Engineer: How does a nanobody grip a patch where oily side chains lie among charged arginines and glutamates, spread over loops and helices? That is the problem at this site on dihydroneopterin triphosphate 2'-epimerase from Gammaproteobacteria.

The target sequence is: MSQPDAIIRIKNLRLRTFIGIKEEEIANRQDVVVNVAIHYPADKARDSEDINDALNYRTITKRIISHLENGRFSLLEKLTQDVLNIACEHHWVTYAEVEIDKLHALRYADSVSMTMSWRR

The starting nanobody is: QVQLVETGGGLVQAGGSLRLSCAASGNISSIYVTGWFRQAPGKQRELVAAIFDSGFKYYADSVKGRFTISRDNTKGSVYLQMNSLKPEDTAVYYCAAVLSSGNQTGFGYWGRGTQVTVSS

Co-folded model of the target and the binder:
């Protein structure tokens, strides 16, 4: 029968990074909001005999934080793709989706966002 | 650490052309963006062009269509081709860089500058 998926969501992870091509954007960090959904087979966690091999949302979150805080990004597409690659690293993952909001990109909007996804 | 050295400045008649070169040495593989700034007497320094590690290019409105930034990927040198020069382009031109890692705001590495003088 079909194997049900579990979903881990990292919700509204608020970080500061360098994003954009204008002088003020090169010079100053901006607020971004990261949302991640990661799908994996529900029985993998129950049946795993090695906890060190388990999908770990804390490890994924730490990698995302480190990548954004230590990096510089010219395009929102590149930033989003990089976070998606981190989200997809674990071999259990069957689907992942990343949305990144650039909060101060437009005067009258809350944000501009980029969404990217990957599936096995 | 990187060191930057500008060459190619000089005196040119209005309507003429010059090509500036920025030679980089040291840890040049870590450069995220190389920019050309200029400063005329009594004016603030301004970014006129930049080239990112991705190959994306930025131009200030005042030089768009007249200046072209490029990079020799084998040498890591960055060039500014300046065409249709005007007396208002007269300035000291500086090459500057931002490295891909670190928390430094703005351009942290600067050359000594090269004088460009455009006579009427």
């Amino acid at each position: 029968m079909s194997q049900p998926d579990a979903i881990i969501r990292i919700k509204n992870l608020r970080l500061r990074t360098f994003i954009g091509i204008k002088e003020e954007e090169i010079a100053n960090r901006q607020d971004v909001v990261v949302n991640v959904a990661i799908h994996y087979p529900a029985d993998k966690a129950r049946d795993s005999e090695d906890i060190n091999d388990a999908l770990n949302y804390r490890t994924i979150t730490k990698r995302i934080i480190s990548h954004l805080e230590n990096g510089r990004f010219s395009l929102l597409e590149k930033l989003t793709q990089d976070v998606l690659n981190i989200a997809c690293e674990h071999h259990w993952v069957t689907y992942a989706e990343v949305e990144i909001d650039k909060l101060h990109a437009l005067r009258y909007a809350d944000s501009v966002s980029m969404t990217m996804s990957w599936r096995r | 650490q990187v060191q930057l050295v500008e060459t190619g400045g000089g005196l040119v008649q209005a309507g003429g052309s010059l090509r500036l070169s920025c030679a980089a040495s040291g840890n040049i593989s870590s450069i995220y963006v190389t920019g050309w700034f200029r400063q005329a007497p009594g004016k603030q320094r301004e970014l006129v062009a930049a080239i990112f590690d991705s190959g994306f290019k930025y131009y200030a409105d005042s030089v768009k269509g007249r200046f072209t930034i490029s990079r020799d990927n084998t040498k890591g040198s960055v060039y500014l081709q300046m065409n249709s020069l005007k007396p208002e382009d007269t300035a000291v031109y500086y090459c500057a860089a931002v490295l891909s890692s670190g928390n430094q705001t703005g351009f942290g590495y600067w050359g000594r500058g090269t004088q460009v003088t455009v006579s009427s």

Analyst: Every structure and outcome here is a prediction, with no measured affinity behind it. Numbering runs sequentially along each chain, without an antibody scheme. In the starting model, the binder's three CDR loops all reach the target, and its framework residues Phe37 and Leu47 rest against target Glu23.

Engineer: Does changing the binder's tyrosine 32 to glycine, with glycine 106 to alanine, leave binding intact?

Analyst: No, it is predicted to impair binding. Tyr32, in CDR1, lies against target Arg72 and hydrogen-bonds to the backbone of target Ser74. Gly106, in CDR3, makes a backbone-to-backbone hydrogen bond with target Ala27. The mutant has no reliable pose, and either change could be responsible. The starting nanobody remains the best design so far, and each mutant builds on whichever design holds that place.

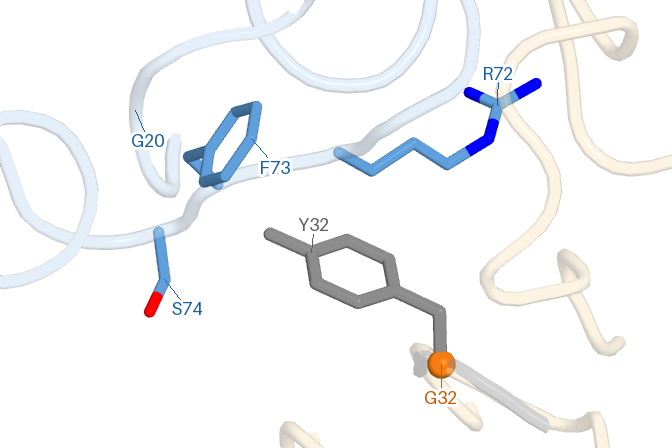
Tyrosine 32 to glycine, overlaid on the earlier pose near target Arg72 and Ser74, with the old side chain gray, the new residue orange and the target blue. Dashes in these pictures mark polar contacts in a single prediction; the text follows the consensus of the predictions, so the two can differ.

Engineer: Does tyrosine 32 to asparagine, with tyrosine 58 to phenylalanine, gain or lose affinity?

Analyst: It loses predicted affinity. Asparagine can hydrogen-bond, but probably lacks the reach and flat face that Tyr32 offers the target. Tyr58, in CDR2, only grazes target Ile21. With the pose uncertain, I can't divide the blame.

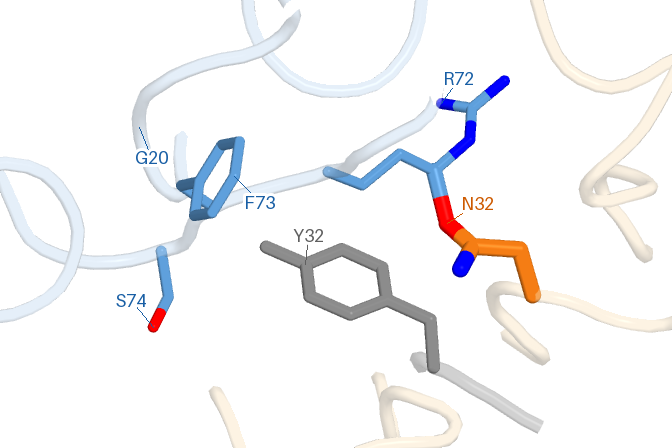
Tyrosine 32 to asparagine, beside target Arg72, Phe73 and Ser74.

Engineer: What does phenylalanine 52 to valine do to affinity?

Analyst: It lowers it in the prediction. This CDR2 ring spans target Ile21, Ile26 and Ser74, and the mutant finds no convincing placement. Valine is also hydrophobic, so I infer that the ring's size and shape matter.

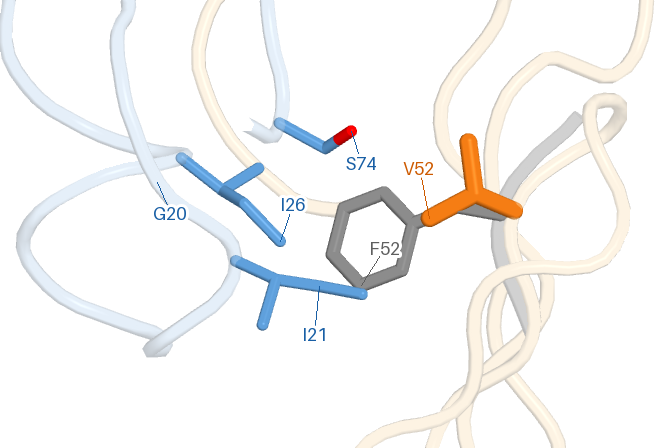
Phenylalanine 52 to valine, with target Ile21, Ile26 and Ser74.

Engineer: Would tyrosine 58 to leucine, plus glycine 106 to isoleucine, hurt binding?

Analyst: Yes, it's predicted to hurt badly, leaving no dependable pose. Tyr58 has little contact to lose, whereas a branched side chain at 106 might obstruct the backbone's approach to target Ala27. This pair alone can't establish that.

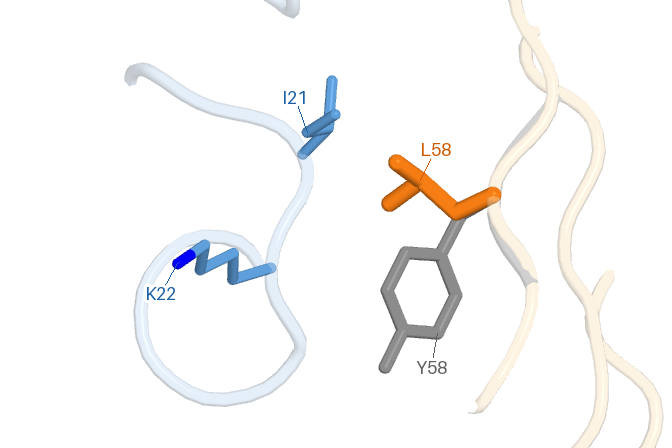
Tyrosine 58 to leucine, overlaid on the earlier pose near target Ile21 and Lys22.

Engineer: Does tyrosine 58 to methionine leave binding intact?

Analyst: Yes, predicted binding is essentially untouched. Methionine brushes target Ile21 just as tyrosine does, suggesting that the aromatic ring is dispensable here. With no gain, the mutation isn't kept.

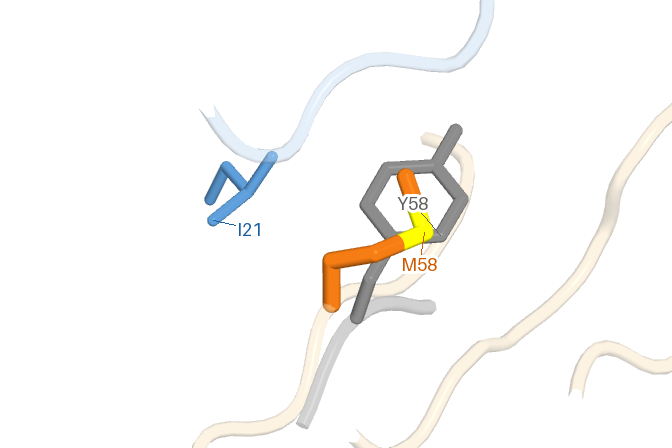
Tyrosine 58 to methionine, next to target Ile21.

Engineer: Is affinity gained or lost with tyrosine 32 to leucine and glutamine 104 to isoleucine?

Analyst: Lost, according to the model, and the pose is unresolved. Leucine has no hydroxyl to offer target Ser74. Gln104, in CDR3, bonds to target Arg72 through its backbone, which isoleucine retains, though branching could alter the loop's shape. Either mutation might contribute.

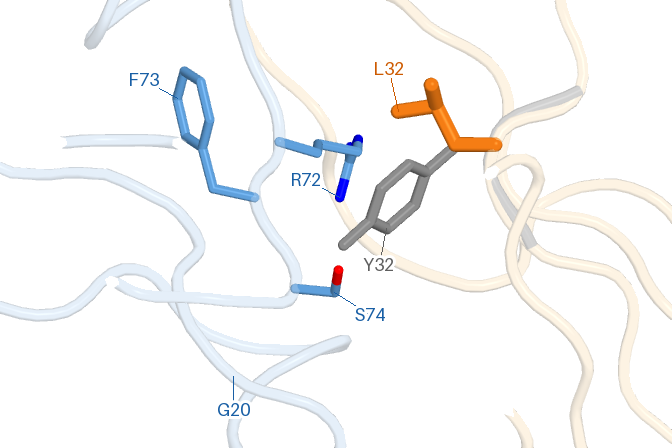
Tyrosine 32 to leucine, superimposed on the earlier pose by target Arg72 and Ser74.

Engineer: Tell me what glycine 106 to aspartate does to affinity.

Analyst: It lowers predicted affinity, and this change alone is enough to unsettle the pose. Glycine takes little room and allows backbone angles that other residues resist. Either property could underlie its hydrogen bond with target Ala27.

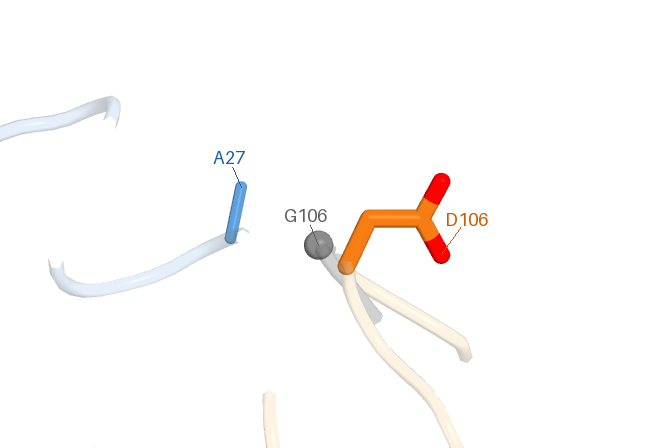
Glycine 106 to aspartate, beside target Ala27.

Engineer: Would asparagine 103 to aspartate, with threonine 105 to tyrosine, hurt how the binder sticks?

Analyst: Yes, it's expected to hurt. In CDR3, Asn103 hydrogen-bonds to target Arg29, while Thr105 skims target Ala27. Aspartate could in principle pair with arginine, and tyrosine adds considerable bulk, but there is no trustworthy pose to show what either does.

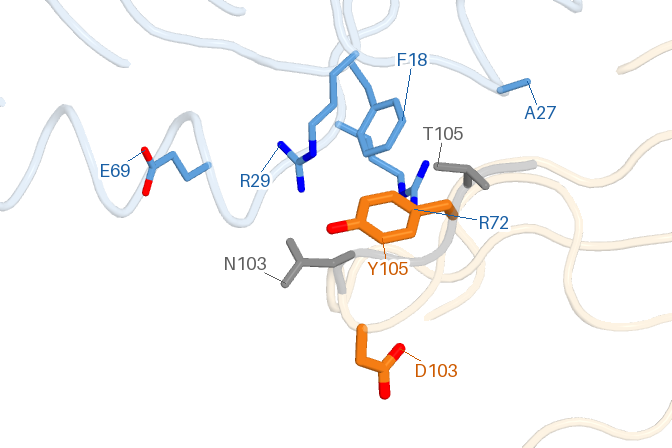
Asparagine 103 to aspartate and threonine 105 to tyrosine, overlaid on the earlier pose near target Phe18, Ala27 and Arg29.

Engineer: Does binding survive tyrosine 32 to phenylalanine together with valine 33 to threonine?

Analyst: It is predicted to weaken, with no settled pose. Phenylalanine keeps the ring but lacks the hydroxyl that reaches target Ser74. Threonine adds polarity where CDR1's Val33 lightly meets target Ile26. The effects can't be separated here.

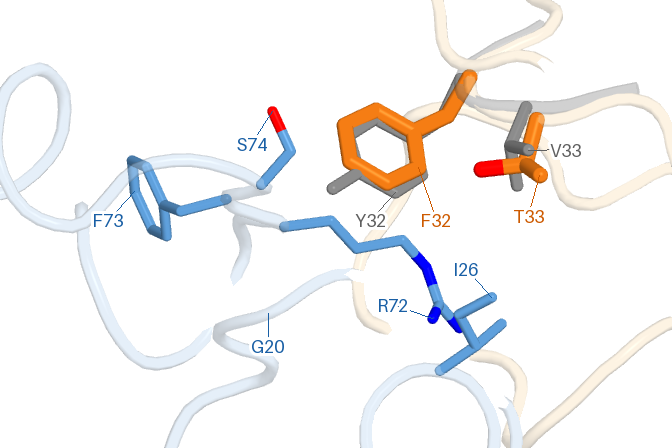
Tyrosine 32 to phenylalanine and valine 33 to threonine, with target Ile26, Arg72 and Ser74.

Engineer: Does glycine 102 to alanine, with glycine 106 to glutamate, gain or lose affinity?

Analyst: It loses computed affinity, and its placement is uncertain. Gly102, in CDR3, makes only glancing contact with target Arg29 and Arg72. Glutamate at 106 resembles the aspartate that hurts on its own, so this says little about alanine at 102.

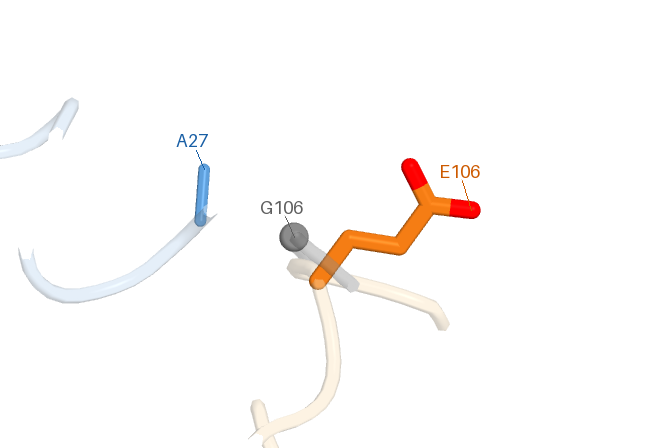
Glycine 106 to glutamate, laid onto the earlier pose at target Ala27.

Engineer: What do phenylalanine 52 to valine and leucine 99 to tyrosine do together?

Analyst: They lower predicted affinity, again without a credible pose. Leu99, in CDR3, holds target Arg72 through a backbone hydrogen bond. Valine at 52 already hurts alone, so all I can say is that tyrosine at 99 doesn't rescue it.

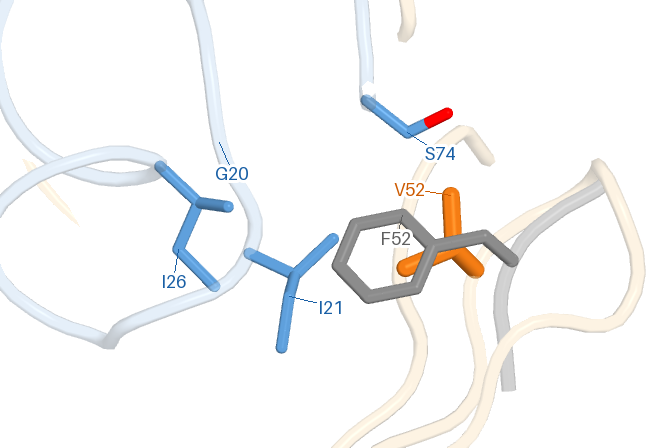
Phenylalanine 52 to valine, near target Gly20, Ile21, Ile26 and Ser74.

Engineer: Would valine 33 to serine, with glycine 106 to leucine, hurt?

Analyst: Yes, the predicted loss is large, and the model can't place the binder reliably. Serine gives up a faint hydrophobic contact with target Ile26. I suspect the bulk at 106 more, beside the bond to target Ala27, though it isn't isolated.

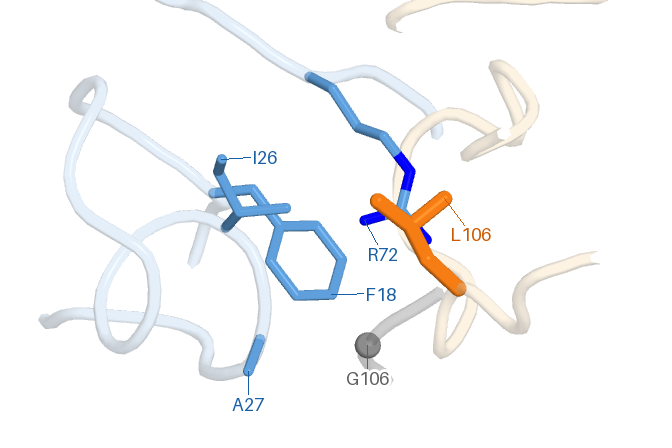
Glycine 106 to leucine, overlaid on the earlier pose among target Phe18, Ile26, Ala27 and Arg72.

Engineer: Does glycine 106 to valine by itself leave binding intact?

Analyst: No, it severely impairs predicted binding and leaves the pose in doubt. Valine is uncharged, so charge can't be the whole problem at 106. Every mutant replacing this glycine fares worse, especially those with branched hydrophobic side chains, which suggests crowding or backbone strain near target Ala27.

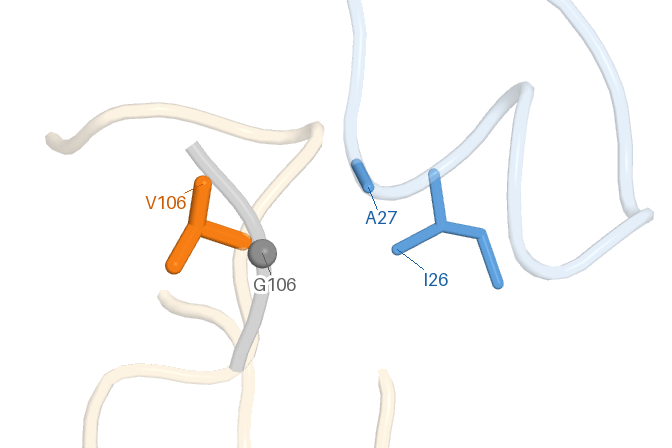
Glycine 106 to valine, next to target Ile26 and Ala27.

Engineer: Does glycine 102 to valine, with phenylalanine 107 to tryptophan, gain or lose affinity?

Analyst: It gains a great deal of predicted affinity and becomes the best design so far, so both mutations carry forward. Where glycine hardly met the target, Val102 nestles against target Phe18, Asn70 and Gly71, and its backbone hydrogen-bonds to target Arg29. Trp107, also in CDR3, covers target Ile26 as phenylalanine did.

Elsewhere in that binder loop, Val98 now reaches target Ile26, Ser101 gains a backbone hydrogen bond to target Arg72, and Asn103 releases target Arg29. The loop seems to seat more snugly, but neither mutation can take sole credit.

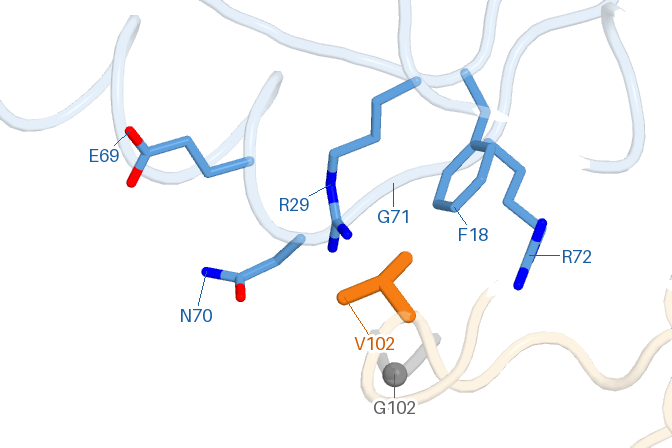
Glycine 102 to valine, among target Phe18, Arg29, Asn70 and Gly71.

Engineer: On that design, what do valine 98 to leucine and threonine 105 to proline do to affinity?

Analyst: They lower it sharply in the prediction, and no clear pose emerges. Val98 fits against target Ile26 and Arg72, where leucine may be too long. Thr105 just reaches target Phe18 and Ala27, and proline would constrain the backbone next to the binder's Gly106. Either could disrupt the loop, and neither is kept.

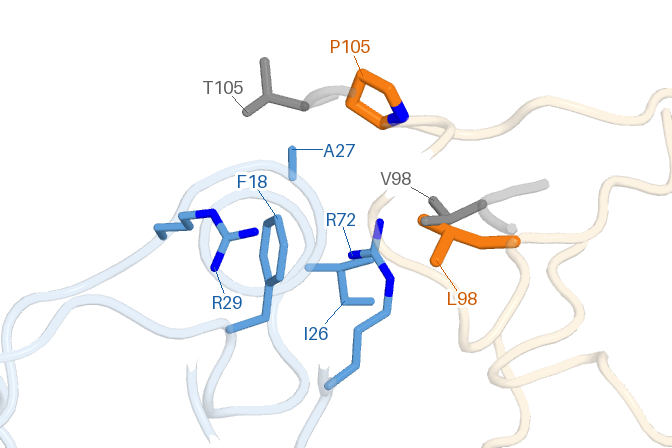
Valine 98 to leucine and threonine 105 to proline, with target Phe18, Ile26, Ala27 and Arg72.

Engineer: Would tyrosine 32 to phenylalanine alone hurt?

Analyst: Yes, it's predicted to hurt greatly, so tyrosine stays. Phenylalanine still meets target Arg72 and even adds contact with target Phe73 and Ser74, but the binder's Gly106 loses its bond to target Ala27. Tyr32 shows no hydrogen bond to Ser74 in the best design so far, so losing that bond is no simple explanation. Perhaps the hydroxyl helps position the binder as a whole.

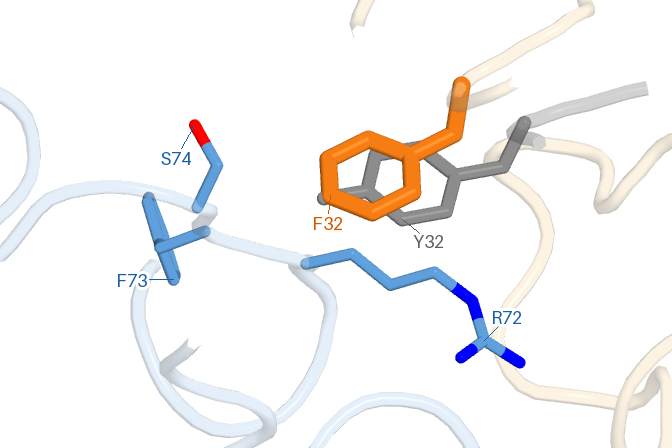
Tyrosine 32 to phenylalanine, against target Arg72, Phe73 and Ser74.

Engineer: Does tyrosine 58 to asparagine leave binding intact?

Analyst: Yes, and it improves predicted binding, making this the best design so far. Tyr58 by now rests against target Ile21. Asparagine keeps that contact and adds a hydrogen bond to the Ile21 backbone. A short amide apparently suits this spot, offering a bond that neither tyrosine nor methionine makes.

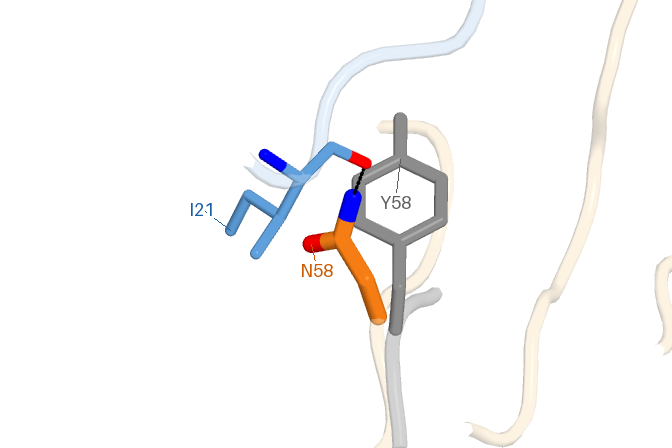
Tyrosine 58 to asparagine, beside target Ile21.

Engineer: Does phenylalanine 56 to leucine, with asparagine 103 to aspartate, gain or lose affinity?

Analyst: It gains predicted affinity, and both mutations are kept. In CDR2, Phe56 leans on target Ile21, whereas Leu56 meets target Leu75, trading one hydrophobic partner for another. Position 103 has no persistent target contact before or after. The contacts don't clearly explain the gain or say which mutation supplies it.

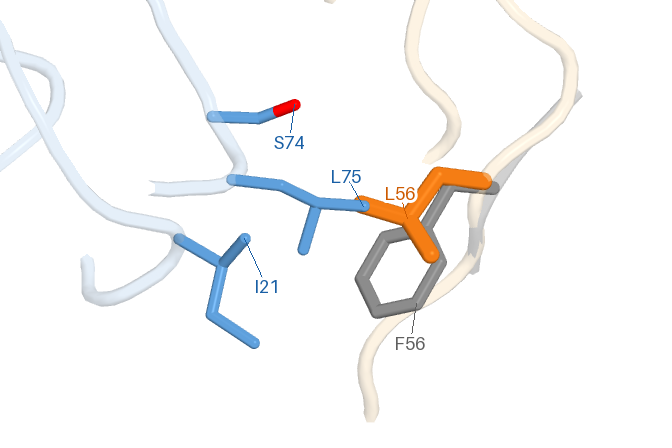
Phenylalanine 56 to leucine, with target Ile21, Ser74 and Leu75.

Engineer: Which design is best overall?

Analyst: That last mutant, which carries Leu56, Asn58, Val102, Asp103 and Trp107. It is predicted to bind far better than the starting nanobody, with a confidently modelled interface.

Its sequence is: QVQLVETGGGLVQAGGSLRLSCAASGNISSIYVTGWFRQAPGKQRELVAAIFDSGLKNYADSVKGRFTISRDNTKGSVYLQMNSLKPEDTAVYYCAAVLSSVDQTGWGYWGRGTQVTVSS

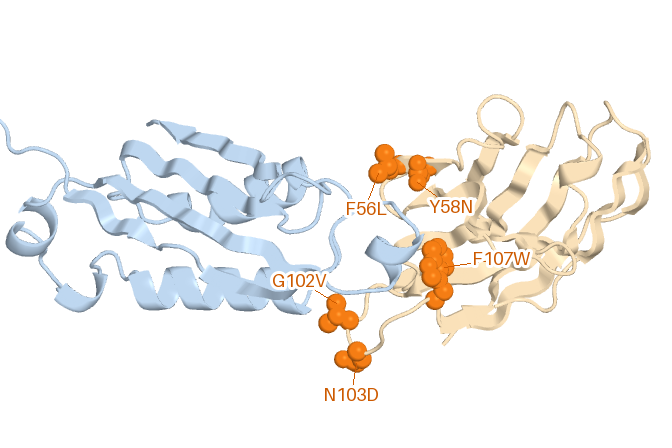
The whole final complex, with the target pale blue, the binder pale orange and side chains that differ from the start as orange spheres.

Engineer: So what does this target want from a binder?

Analyst: The predictions favor a close-fitting CDR3 that bonds through its backbone. Binder residues Leu99, Ser101 and Gln104 hold target Arg72 that way, Val102 holds target Arg29, and Gly106 holds target Ala27. Around those bonds, Val98 and Trp107 cover target Ile26, while Val102 and Thr105 meet target Phe18. In the final model, Trp107 also hydrogen-bonds to the backbone of target Glu23, the residue that the binder's Phe37 and Leu47 rest against.

Outside CDR3, they favor tyrosine at 32, which lies on target Arg72 and bonds to the Ser74 backbone in the final model, a broad ring at 52 across target Ile21 and Ile26, and a short amide at 58 for the Ile21 backbone. Leucine at 56 suits target Leu75, though its benefit, like those of Val102, Asp103 and Trp107, appears only as part of a pair.

They argue against replacing Gly106, shrinking Phe52 to valine, or removing the hydroxyl from Tyr32, even when the bare ring touches more of the target.